Editing an antibody Fv against staphylococcal IF-2

Our starting design was an antibody Fv of 229 residues with no reliably predicted way of sitting on its target, a sequence from a Staphylococcus protein containing the N-terminal domain of translation initiation factor IF-2. Every structure and binding effect described here was computed rather than measured.

Target sequence: MSKKRIYEYAKELNLKSKEIIDELKSMNVEVSNHMQALEEEQIKALDKKFKASQAKDTNKQNTQNNHQKSNNKPN

Starting design: VH: EVQLQQSGAELVKPGASVKLSCKASGYTFTNYYTHWVKQRPGQGLEWIGLIDPKDGEIYYNEKFKTRATLTVDKSSSTAYMQLSSLTSEDSAVYYCARSKVNYYDSGMDVWGTGTTVTVSS VL: QIVLTQSPALMAASPGEKVTITCSVSSSIDDDLLHWYQQKSETSPKPWIYGASNLASGVPIRFSGSGSGTSYSLTISSLEAEDAATYYCQQALQSPFTFGGGTKLEIK

This is the structural model for those sequences.
Amino acid sequence: MSKKRIYEYAKELNLKSKEIIDELKSMNVEVSNHMQALEEEQIKALDKKFKASQAKDTNKQNTQNNHQKSNNKPN
Amino acid sequence: EVQLQQSGAELVKPGASVKLSCKASGYTFTNYYTHWVKQRPGQGLEWIGLIDPKDGEIYYNEKFKTRATLTVDKSSSTAYMQLSSLTSEDSAVYYCARSKVNYYDSGMDVWGTGTTVTVSS
Amino acid sequence: QIVLTQSPALMAASPGEKVTITCSVSSSIDDDLLHWYQQKSETSPKPWIYGASNLASGVPIRFSGSGSGTSYSLTISSLEAEDAATYYCQQALQSPFTFGGGTKLEIK
Repeated sequence: MSKKRIYEYAKELNLKSKEIIDELKSMNVEVSNHMQALEEEQIKALDKKFKASQAKDTNKQNTQNNHQKSNNKPN
Repeated sequence: EVQLQQSGAELVKPGASVKLSCKASGYTFTNYYTHWVKQRPGQGLEWIGLIDPKDGEIYYNEKFKTRATLTVDKSSSTAYMQLSSLTSEDSAVYYCARSKVNYYDSGMDVWGTGTTVTVSS
Repeated sequence: QIVLTQSPALMAASPGEKVTITCSVSSSIDDDLLHWYQQKSETSPKPWIYGASNLASGVPIRFSGSGSGTSYSLTISSLEAEDAATYYCQQALQSPFTFGGGTKLEIK
């Protein structure tokens, strides 16, 4: 399995490389530029932040089905 | 005042080596990458590489990787570039420049004064 | 490596004219990693526009930058004599952090 680069990780989550670099730096991870391959430890930390936040939003959305609106699309 | 002061002009023979210096002042040296850029007379800008002065991590342009060596001395806030096996194609002005080490960087926001290297037989 | 192609390589325009310089990037990049520099004869390059559209300190507001992906431009809304220089774009997404070939802007 090839290592994932910072910009590739950002693209998969519809984020800018800047957002990934900021998160790594906020966790005291040194980042020279966005082209560097992410270490497994770094990927786990990023997943915890960005995928956990997405999971929370998904769970919040799923538990409030009454809040979900159908906008003019019949079904 | 933020400055990058570069060493003086060099006149060297083919096959020799040269070591150029770039002294930083007015900022925290380890918070910025130091880049090196080549410009031949009447030509455009060519990126040689960068060094992170915090840990010495380097990225080279592959074109220069076998002949260029980037180093830093943190205690003197000075970056160095050594070029070996010089040819007439190496006659150029060499700039150092800084960029911030996070994604908020604004590109190379401070440039050195340049060092002219002339390679002549 | 990522190749940046600037157009035109050389142009001349009169004071007061609108000038547009383009930078075509061989593969898509984050727009915040596309930078412009101004260089006058016998001097070091100066930061001019960073992140495609942000003016560096001291840059007159007649300058603007725009673009995304593979297509970027620098525009001068009303050319002034002091704007005569060579302008370079640069990408900082992938090493080597390549420059465009430059656009030399002259005053008629």

Binder residues carry HC for the heavy chain or LC for the light chain, and all others belong to the target. Numbering runs sequentially along each chain. Each candidate was built on the best design so far and compared with it.

1. Through HC Asn102Gly + LC Ser95Asp the binder was modified, and its predicted affinity rose sharply. A defined pose appeared. HC Gly102, in CDR-H3, hydrogen-bonded backbone to backbone with target Ser32, while LC Asp95, in CDR-L3, formed a salt bridge with Arg5 and packed against Met35. Glycine may have eased the loop's approach, and aspartate supplied a complementary charge, but neither edit was tested alone. We carried both forward.

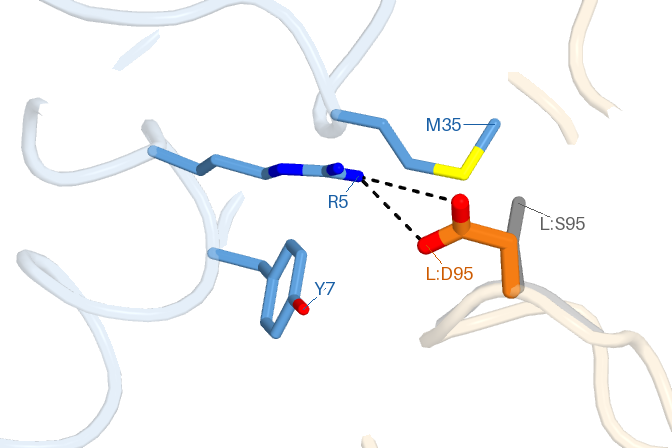
LC Ser95Asp near target Arg5, Tyr7 and Met35, with the old binder laid onto the new pose, the old side chain gray, the new one orange and target residues blue. The close-ups each come from a single predicted structure, whose polar contacts are dashed; the discussion ignores those that don't recur across predictions.

2. Our calculations indicated that HC Tyr104His + LC Phe97Leu strongly disfavored complex formation. HC Tyr104 had rested against target His34 and Met35, and LC Phe97 against Met35. With smaller side chains in both places, the pose became uncertain, perhaps because Met35 had lost its aromatic cover. Neither edit was kept.

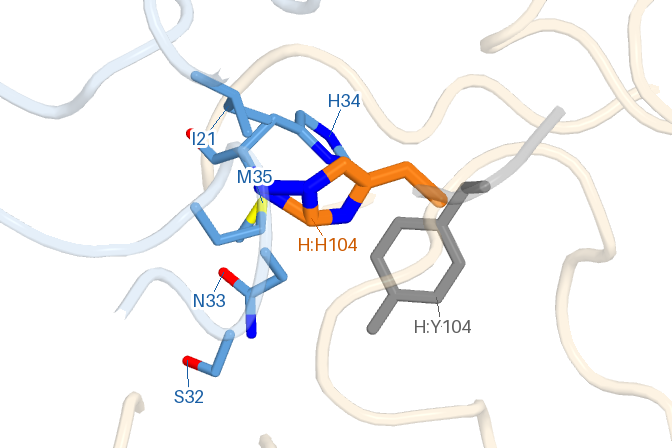
HC Tyr104His beside target Ile21, Ser32, Asn33, His34 and Met35.

3. As a result of HC Tyr59Leu + LC Asp30Glu, predicted affinity was gained. HC Leu59 gave up the tyrosine's hydrogen bond to target Asn33 but stayed against Met35. LC Glu30 kept the aspartate's contacts with Lys16 and the Ser17 backbone and, being longer, also packed on Ser17 and bonded to its side chain. That reach plausibly helped. Nearby, a hydrogen bond to Lys11 passed from LC Ser27 to the LC Ser28 backbone. This became the best design so far.

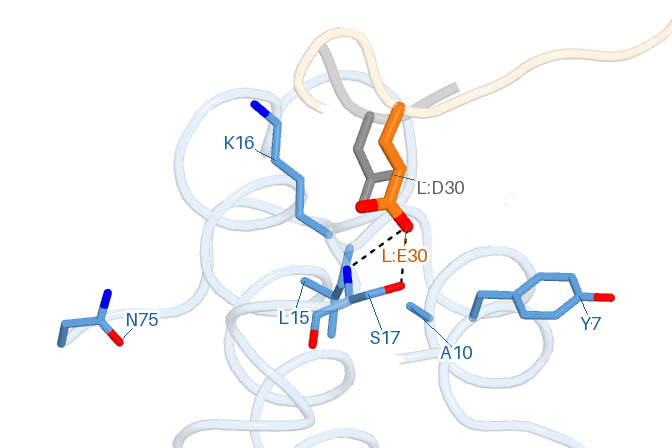
LC Asp30Glu among target Tyr7, Ala10, Leu15, Lys16 and Ser17.

4. In the HC Gly102Pro + HC Tyr104Glu variant, the binder's modelled hold on the target was essentially unchanged. HC Pro102 only grazed target Ser32, much as the glycine did by this stage. HC Glu104 lost the tyrosine's packing on Asn33, His34 and Met35, and the contacts did not explain why that cost so little. It suggested that LC Phe97 was the greater loss in candidate 2. We left both edits behind.

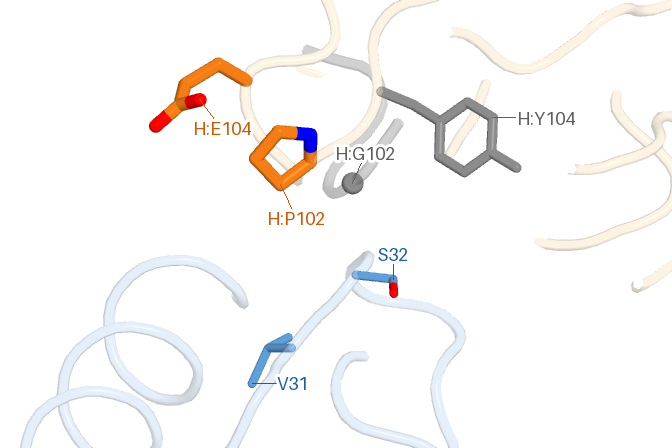
HC Tyr104Glu and HC Gly102Pro with target Val31 and Ser32, the old binder laid onto the new pose.

5. The binder was changed by HC Gly102Asp + LC Glu30Ile, and what followed for predicted binding was severe impairment. No dependable pose remained. HC Gly102 had only skimmed target Ser32 and Asn33, whereas LC Glu30 had been hydrogen-bonded to Ser17. An isoleucine side chain cannot make such bonds, which made it the likelier culprit. The pair was dropped.

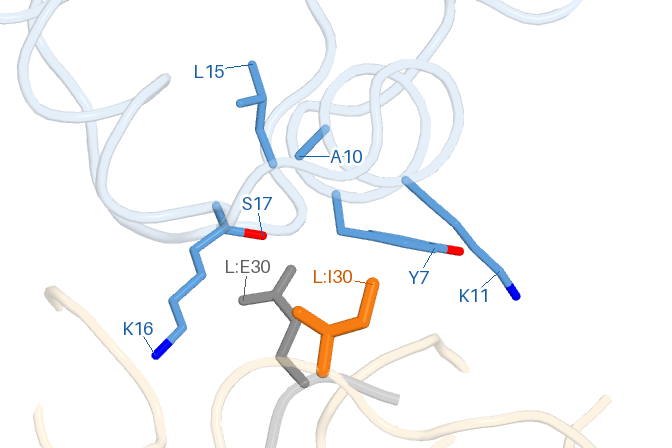
LC Glu30Ile with target Tyr7, Ala10, Lys11, Leu15, Lys16 and Ser17.

6. HC Tyr33Ser + HC Leu59Phe was predicted to render the binder more potent than the best design so far. HC Ser33 surrendered the tyrosine's hydrogen bonds to target Asn33 and the Ser32 backbone, but the broad ring of HC Phe59 covered Asn33 as well as Met35. HC Asp52 now bonded to Ser32 and HC Lys54 formed a salt bridge with target Glu30, although the LC Ser28 bond to Lys11 disappeared. Removing a bulky tyrosine may have let CDR-H2 settle closer. Both edits were carried forward.

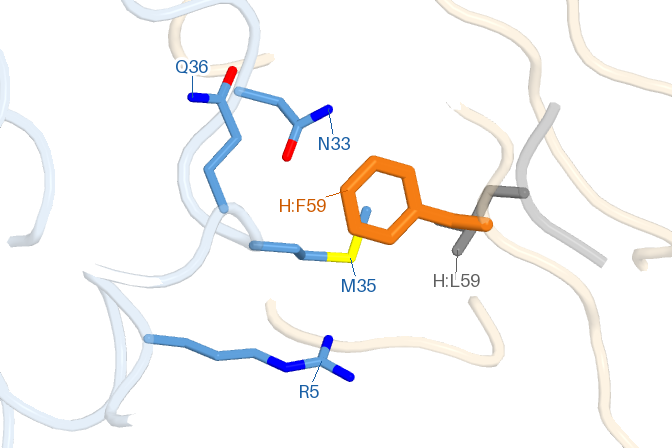
HC Leu59Phe next to target Arg5, Asn33, Met35 and Gln36.

7. With HC Asp52Ser + LC Asp32Glu, computed affinity held about steady. HC Ser52 lost the hydrogen bond to target Ser32 and merely brushed that residue and Asn33. LC Glu32 preserved the packing and salt bridge with Lys16. Either acid apparently served there, and the lost bond seemed dispensable. Neither edit was adopted.

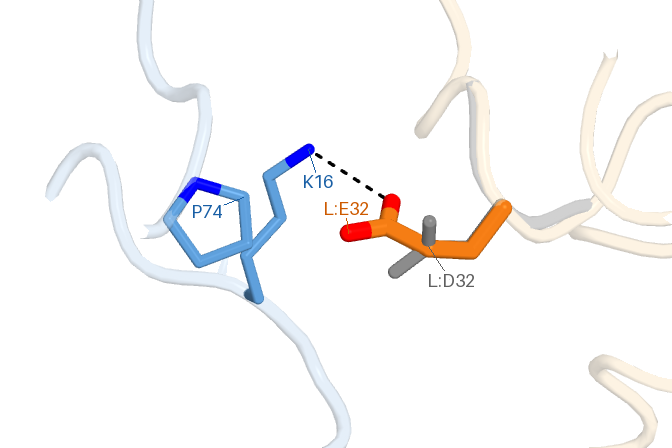
LC Asp32Glu with target Lys16 and Pro74, the old binder laid onto the new pose.

8. Our calculations indicated that HC Val101Leu + HC Tyr103Glu disfavored complex formation. HC Tyr103 had lain across target Ser17, Lys18 and Ile21, with a backbone hydrogen bond to His34, whereas the glutamate only just reached Lys25. HC Leu101 packed more fully on Ser32 than valine had, the HC Gly102 backbone bonded to Lys25, and HC Tyr104 met Lys18. However, HC Tyr104 and HC Phe59 both left Asn33. The new contacts apparently could not replace the aromatic packing, and we discarded the candidate.

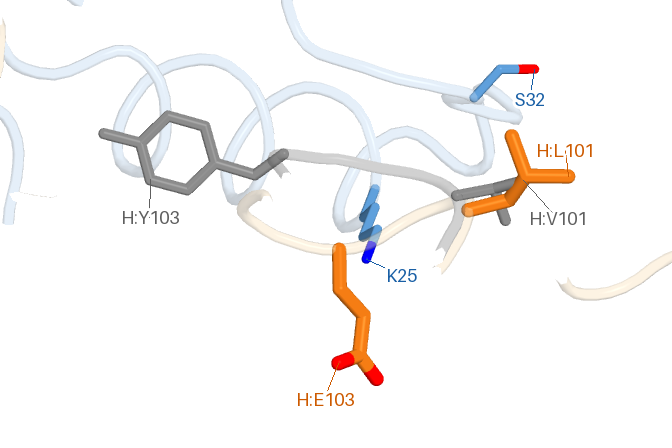
HC Tyr103Glu and HC Val101Leu with target Lys25 and Ser32, the old binder laid onto the new pose.

9. As a result of HC Asp52Ser + HC Phe59Tyr, predicted affinity was neither appreciably gained nor lost. Again the bond from HC Asp52 to target Ser32 vanished, and this time HC Asp55 supplied one. HC Tyr59 covered Asn33 and Met35 just as phenylalanine had, suggesting that the ring mattered more than the hydroxyl. The best design so far stood.

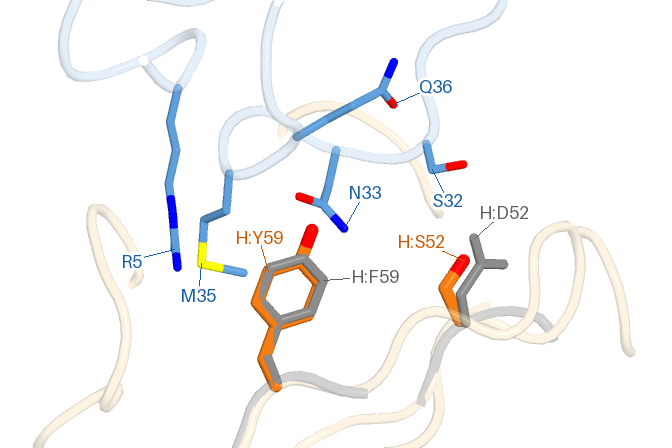
HC Phe59Tyr and HC Asp52Ser with target Arg5, Ser32, Asn33, Met35 and Gln36, the old binder laid onto the new pose.

10. In the LC Glu30Tyr + LC Leu93Asn variant, the predicted hold on the target was much weaker. LC Tyr30 abandoned target Ser17, instead packing on Leu15 and Lys16 and bonding to the Leu15 backbone. LC Asn93 kept the backbone bond to His34 but lost leucine's packing on Tyr7, and LC Leu33 came off His34. As in candidate 5, giving up the glutamate's grip on Ser17 looked costly. We kept neither edit.

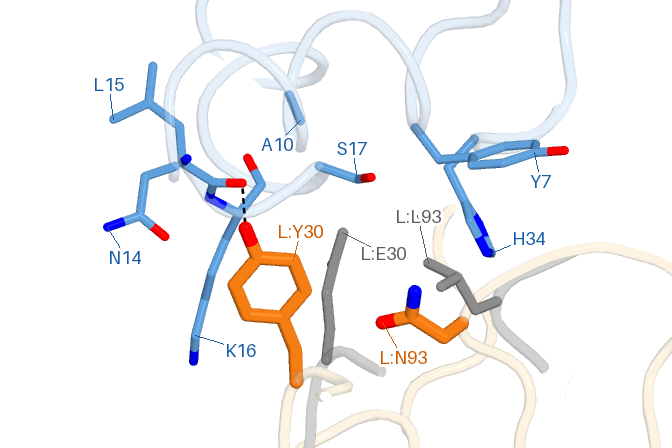
LC Glu30Tyr and LC Leu93Asn with target Tyr7, Ala10, Asn14, Leu15, Lys16, Ser17 and His34.

11. The binder was changed by HC Gly102Asn + LC Glu30Asp, and the computed result was impaired binding. HC Gly102 had by now formed backbone bonds with both target Ser32 and His34. The asparagine kept the Ser32 bond and reached the Val31 backbone, but both it and HC Tyr103 lacked a bond to His34. The shorter LC Asp30 retained Lys16 and the Ser17 backbone but missed the Ser17 side chain, and LC Asp32 lost its salt bridge to Lys16. Either reversion could have contributed, and both were set aside.

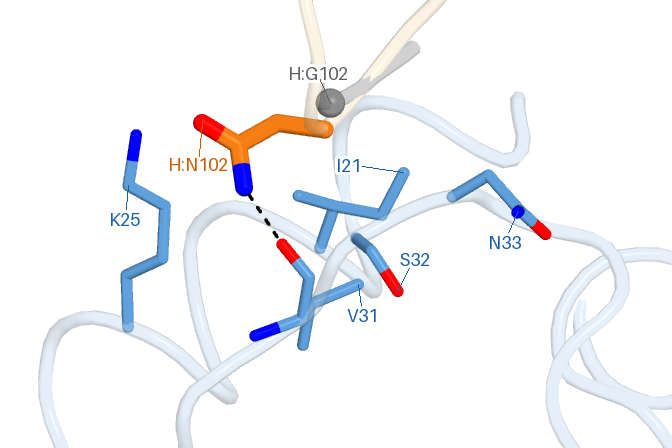
HC Gly102Asn with target Ile21, Lys25, Val31, Ser32 and Asn33, the old binder laid onto the new pose.

12. HC Tyr103Asp + LC Leu33Ile was predicted to make the binder far less potent. HC Asp103 left the tyrosine's site on target Ser17, Lys18 and Ile21, lost the His34 bond and scarcely met Ser32. LC Ile33, branched closer to its backbone, no longer packed on His34, and HC Tyr104 shifted from Asn33 to Lys18. As in candidate 8, an acid seemed a poor substitute for the ring, despite the nearby lysine. The pair was rejected.

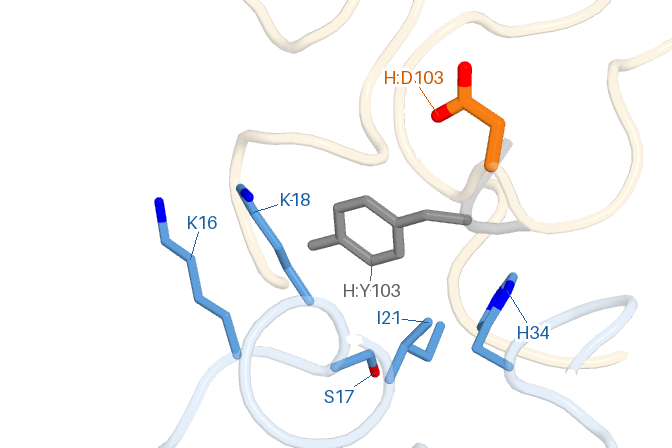
HC Tyr103Asp with target Lys16, Ser17, Lys18, Ile21 and His34.

13. Through HC Phe59Tyr + LC Glu30Asp, modelled affinity fell. HC Tyr59 still covered target Asn33 and Met35. LC Asp30 kept its hydrogen bonds to Ser17 this time, but no longer packed against it. HC Tyr103 slipped off Ser17 and traded its His34 bond for packing, and the salt bridge from LC Asp32 to Lys16 broke again. Since HC Tyr59 was tolerated in candidate 9, the shortened acid was the likelier cause. Neither edit was retained.

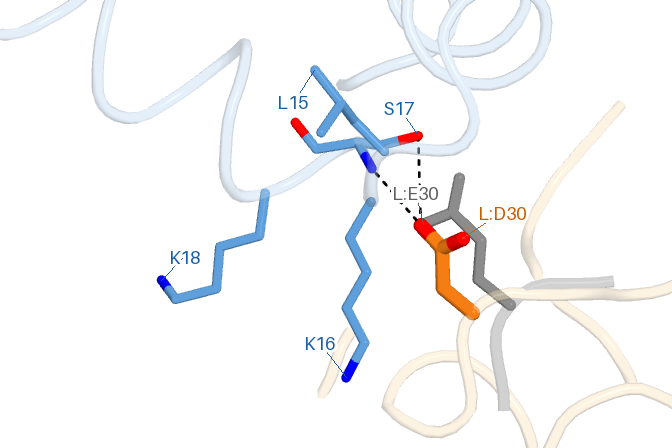
LC Glu30Asp beside target Leu15, Lys16, Ser17 and Lys18.

14. Our calculations indicated that HC Tyr103Met + LC Leu93Arg heavily disfavored complex formation. HC Met103 packed on target Ser17, Ile21 and His34, but lacked the tyrosine's Lys18 contact and backbone bond to His34. LC Arg93 preserved leucine's contacts with Tyr7 and His34, yet LC Glu30 loosened from Ser17 and LC Asp31 lost its salt bridge to Lys16. The flexible methionine, or a positive charge facing this lysine-rich target, could have been responsible. We dropped both.

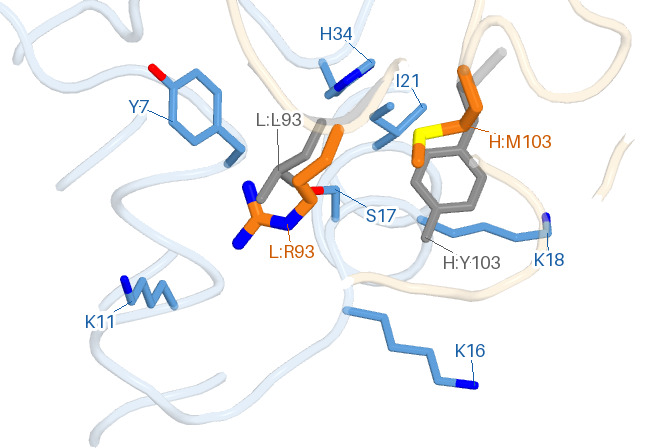
HC Tyr103Met and LC Leu93Arg with target Tyr7, Lys11, Lys16, Ser17, Lys18, Ile21 and His34.

15. As a result of HC Gly102Asp + LC Leu93Thr, predicted affinity stayed about level. HC Asp102 exchanged glycine's backbone bonds for packing on target Ser32 and a salt bridge with Lys25, while HC Tyr103 lost its His34 bond. LC Thr93 kept its own backbone bond to His34 but left Tyr7, which gained a hydrogen bond from LC Asp95, and HC Leu50 met Met35. Gains may have balanced losses. This tolerance pointed further toward LC position 30 as the trouble in candidates 5 and 10. The edits were not taken up.

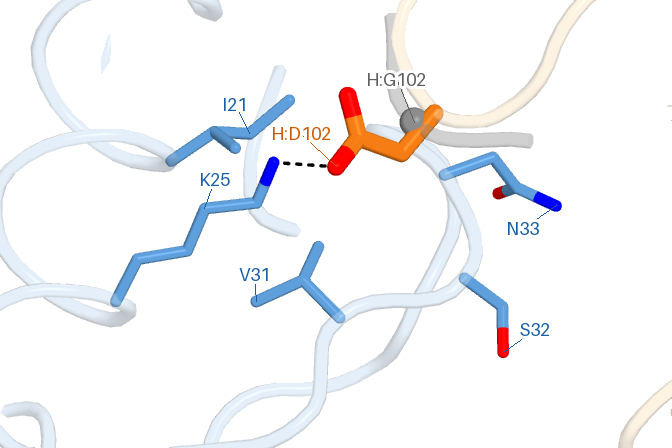
HC Gly102Asp with target Ile21, Lys25, Val31, Ser32 and Asn33.

The best design overall was candidate 6, carrying HC Tyr33Ser + HC Tyr59Phe + HC Asn102Gly + LC Asp30Glu + LC Ser95Asp relative to the start. It was predicted to bind far better than the starting design, through a confidently modelled interface.

Final design: VH: EVQLQQSGAELVKPGASVKLSCKASGYTFTNYSTHWVKQRPGQGLEWIGLIDPKDGEIFYNEKFKTRATLTVDKSSSTAYMQLSSLTSEDSAVYYCARSKVGYYDSGMDVWGTGTTVTVSS VL: QIVLTQSPALMAASPGEKVTITCSVSSSIEDDLLHWYQQKSETSPKPWIYGASNLASGVPIRFSGSGSGTSYSLTISSLEAEDAATYYCQQALQDPFTFGGGTKLEIK

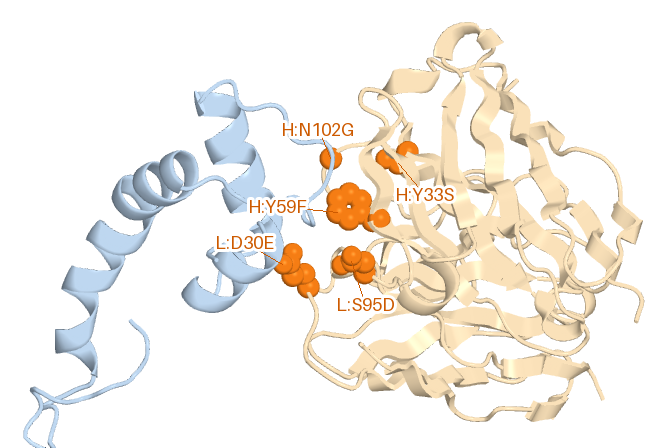
The whole final complex, with the target pale blue, the binder pale orange and side chains that differ from the start as orange spheres.

So what does this target want? Because edits came in pairs, each preference is an inference. The predictions favor acids facing its basic residues: LC Asp95 at Arg5, LC Asp31 and either acid at LC position 32 at Lys16, and especially LC Glu30, long enough to both pack on and bond with Ser17. They favor tyrosine at HC position 103, across Ser17, Lys18 and Ile21. Around Met35 they favor aromatic rings, with LC Phe97 and either phenylalanine or tyrosine at HC position 59, the latter position accompanied by a small HC Ser33.

The target loop from Ser32 to His34 was held largely by backbone hydrogen bonds from HC Gly102, HC Tyr103, LC Ala92 and LC Leu93, with LC Leu33 packed against His34. HC positions 52, 102 and 104 and LC position 93 each tolerated some substitution. The predictions argue against shortening LC Glu30 or making it hydrophobic or aromatic, and against replacing HC Tyr103 with an acid or methionine. With less certainty, they also discourage leucine at LC position 97, isoleucine at LC position 33 and arginine at LC position 93.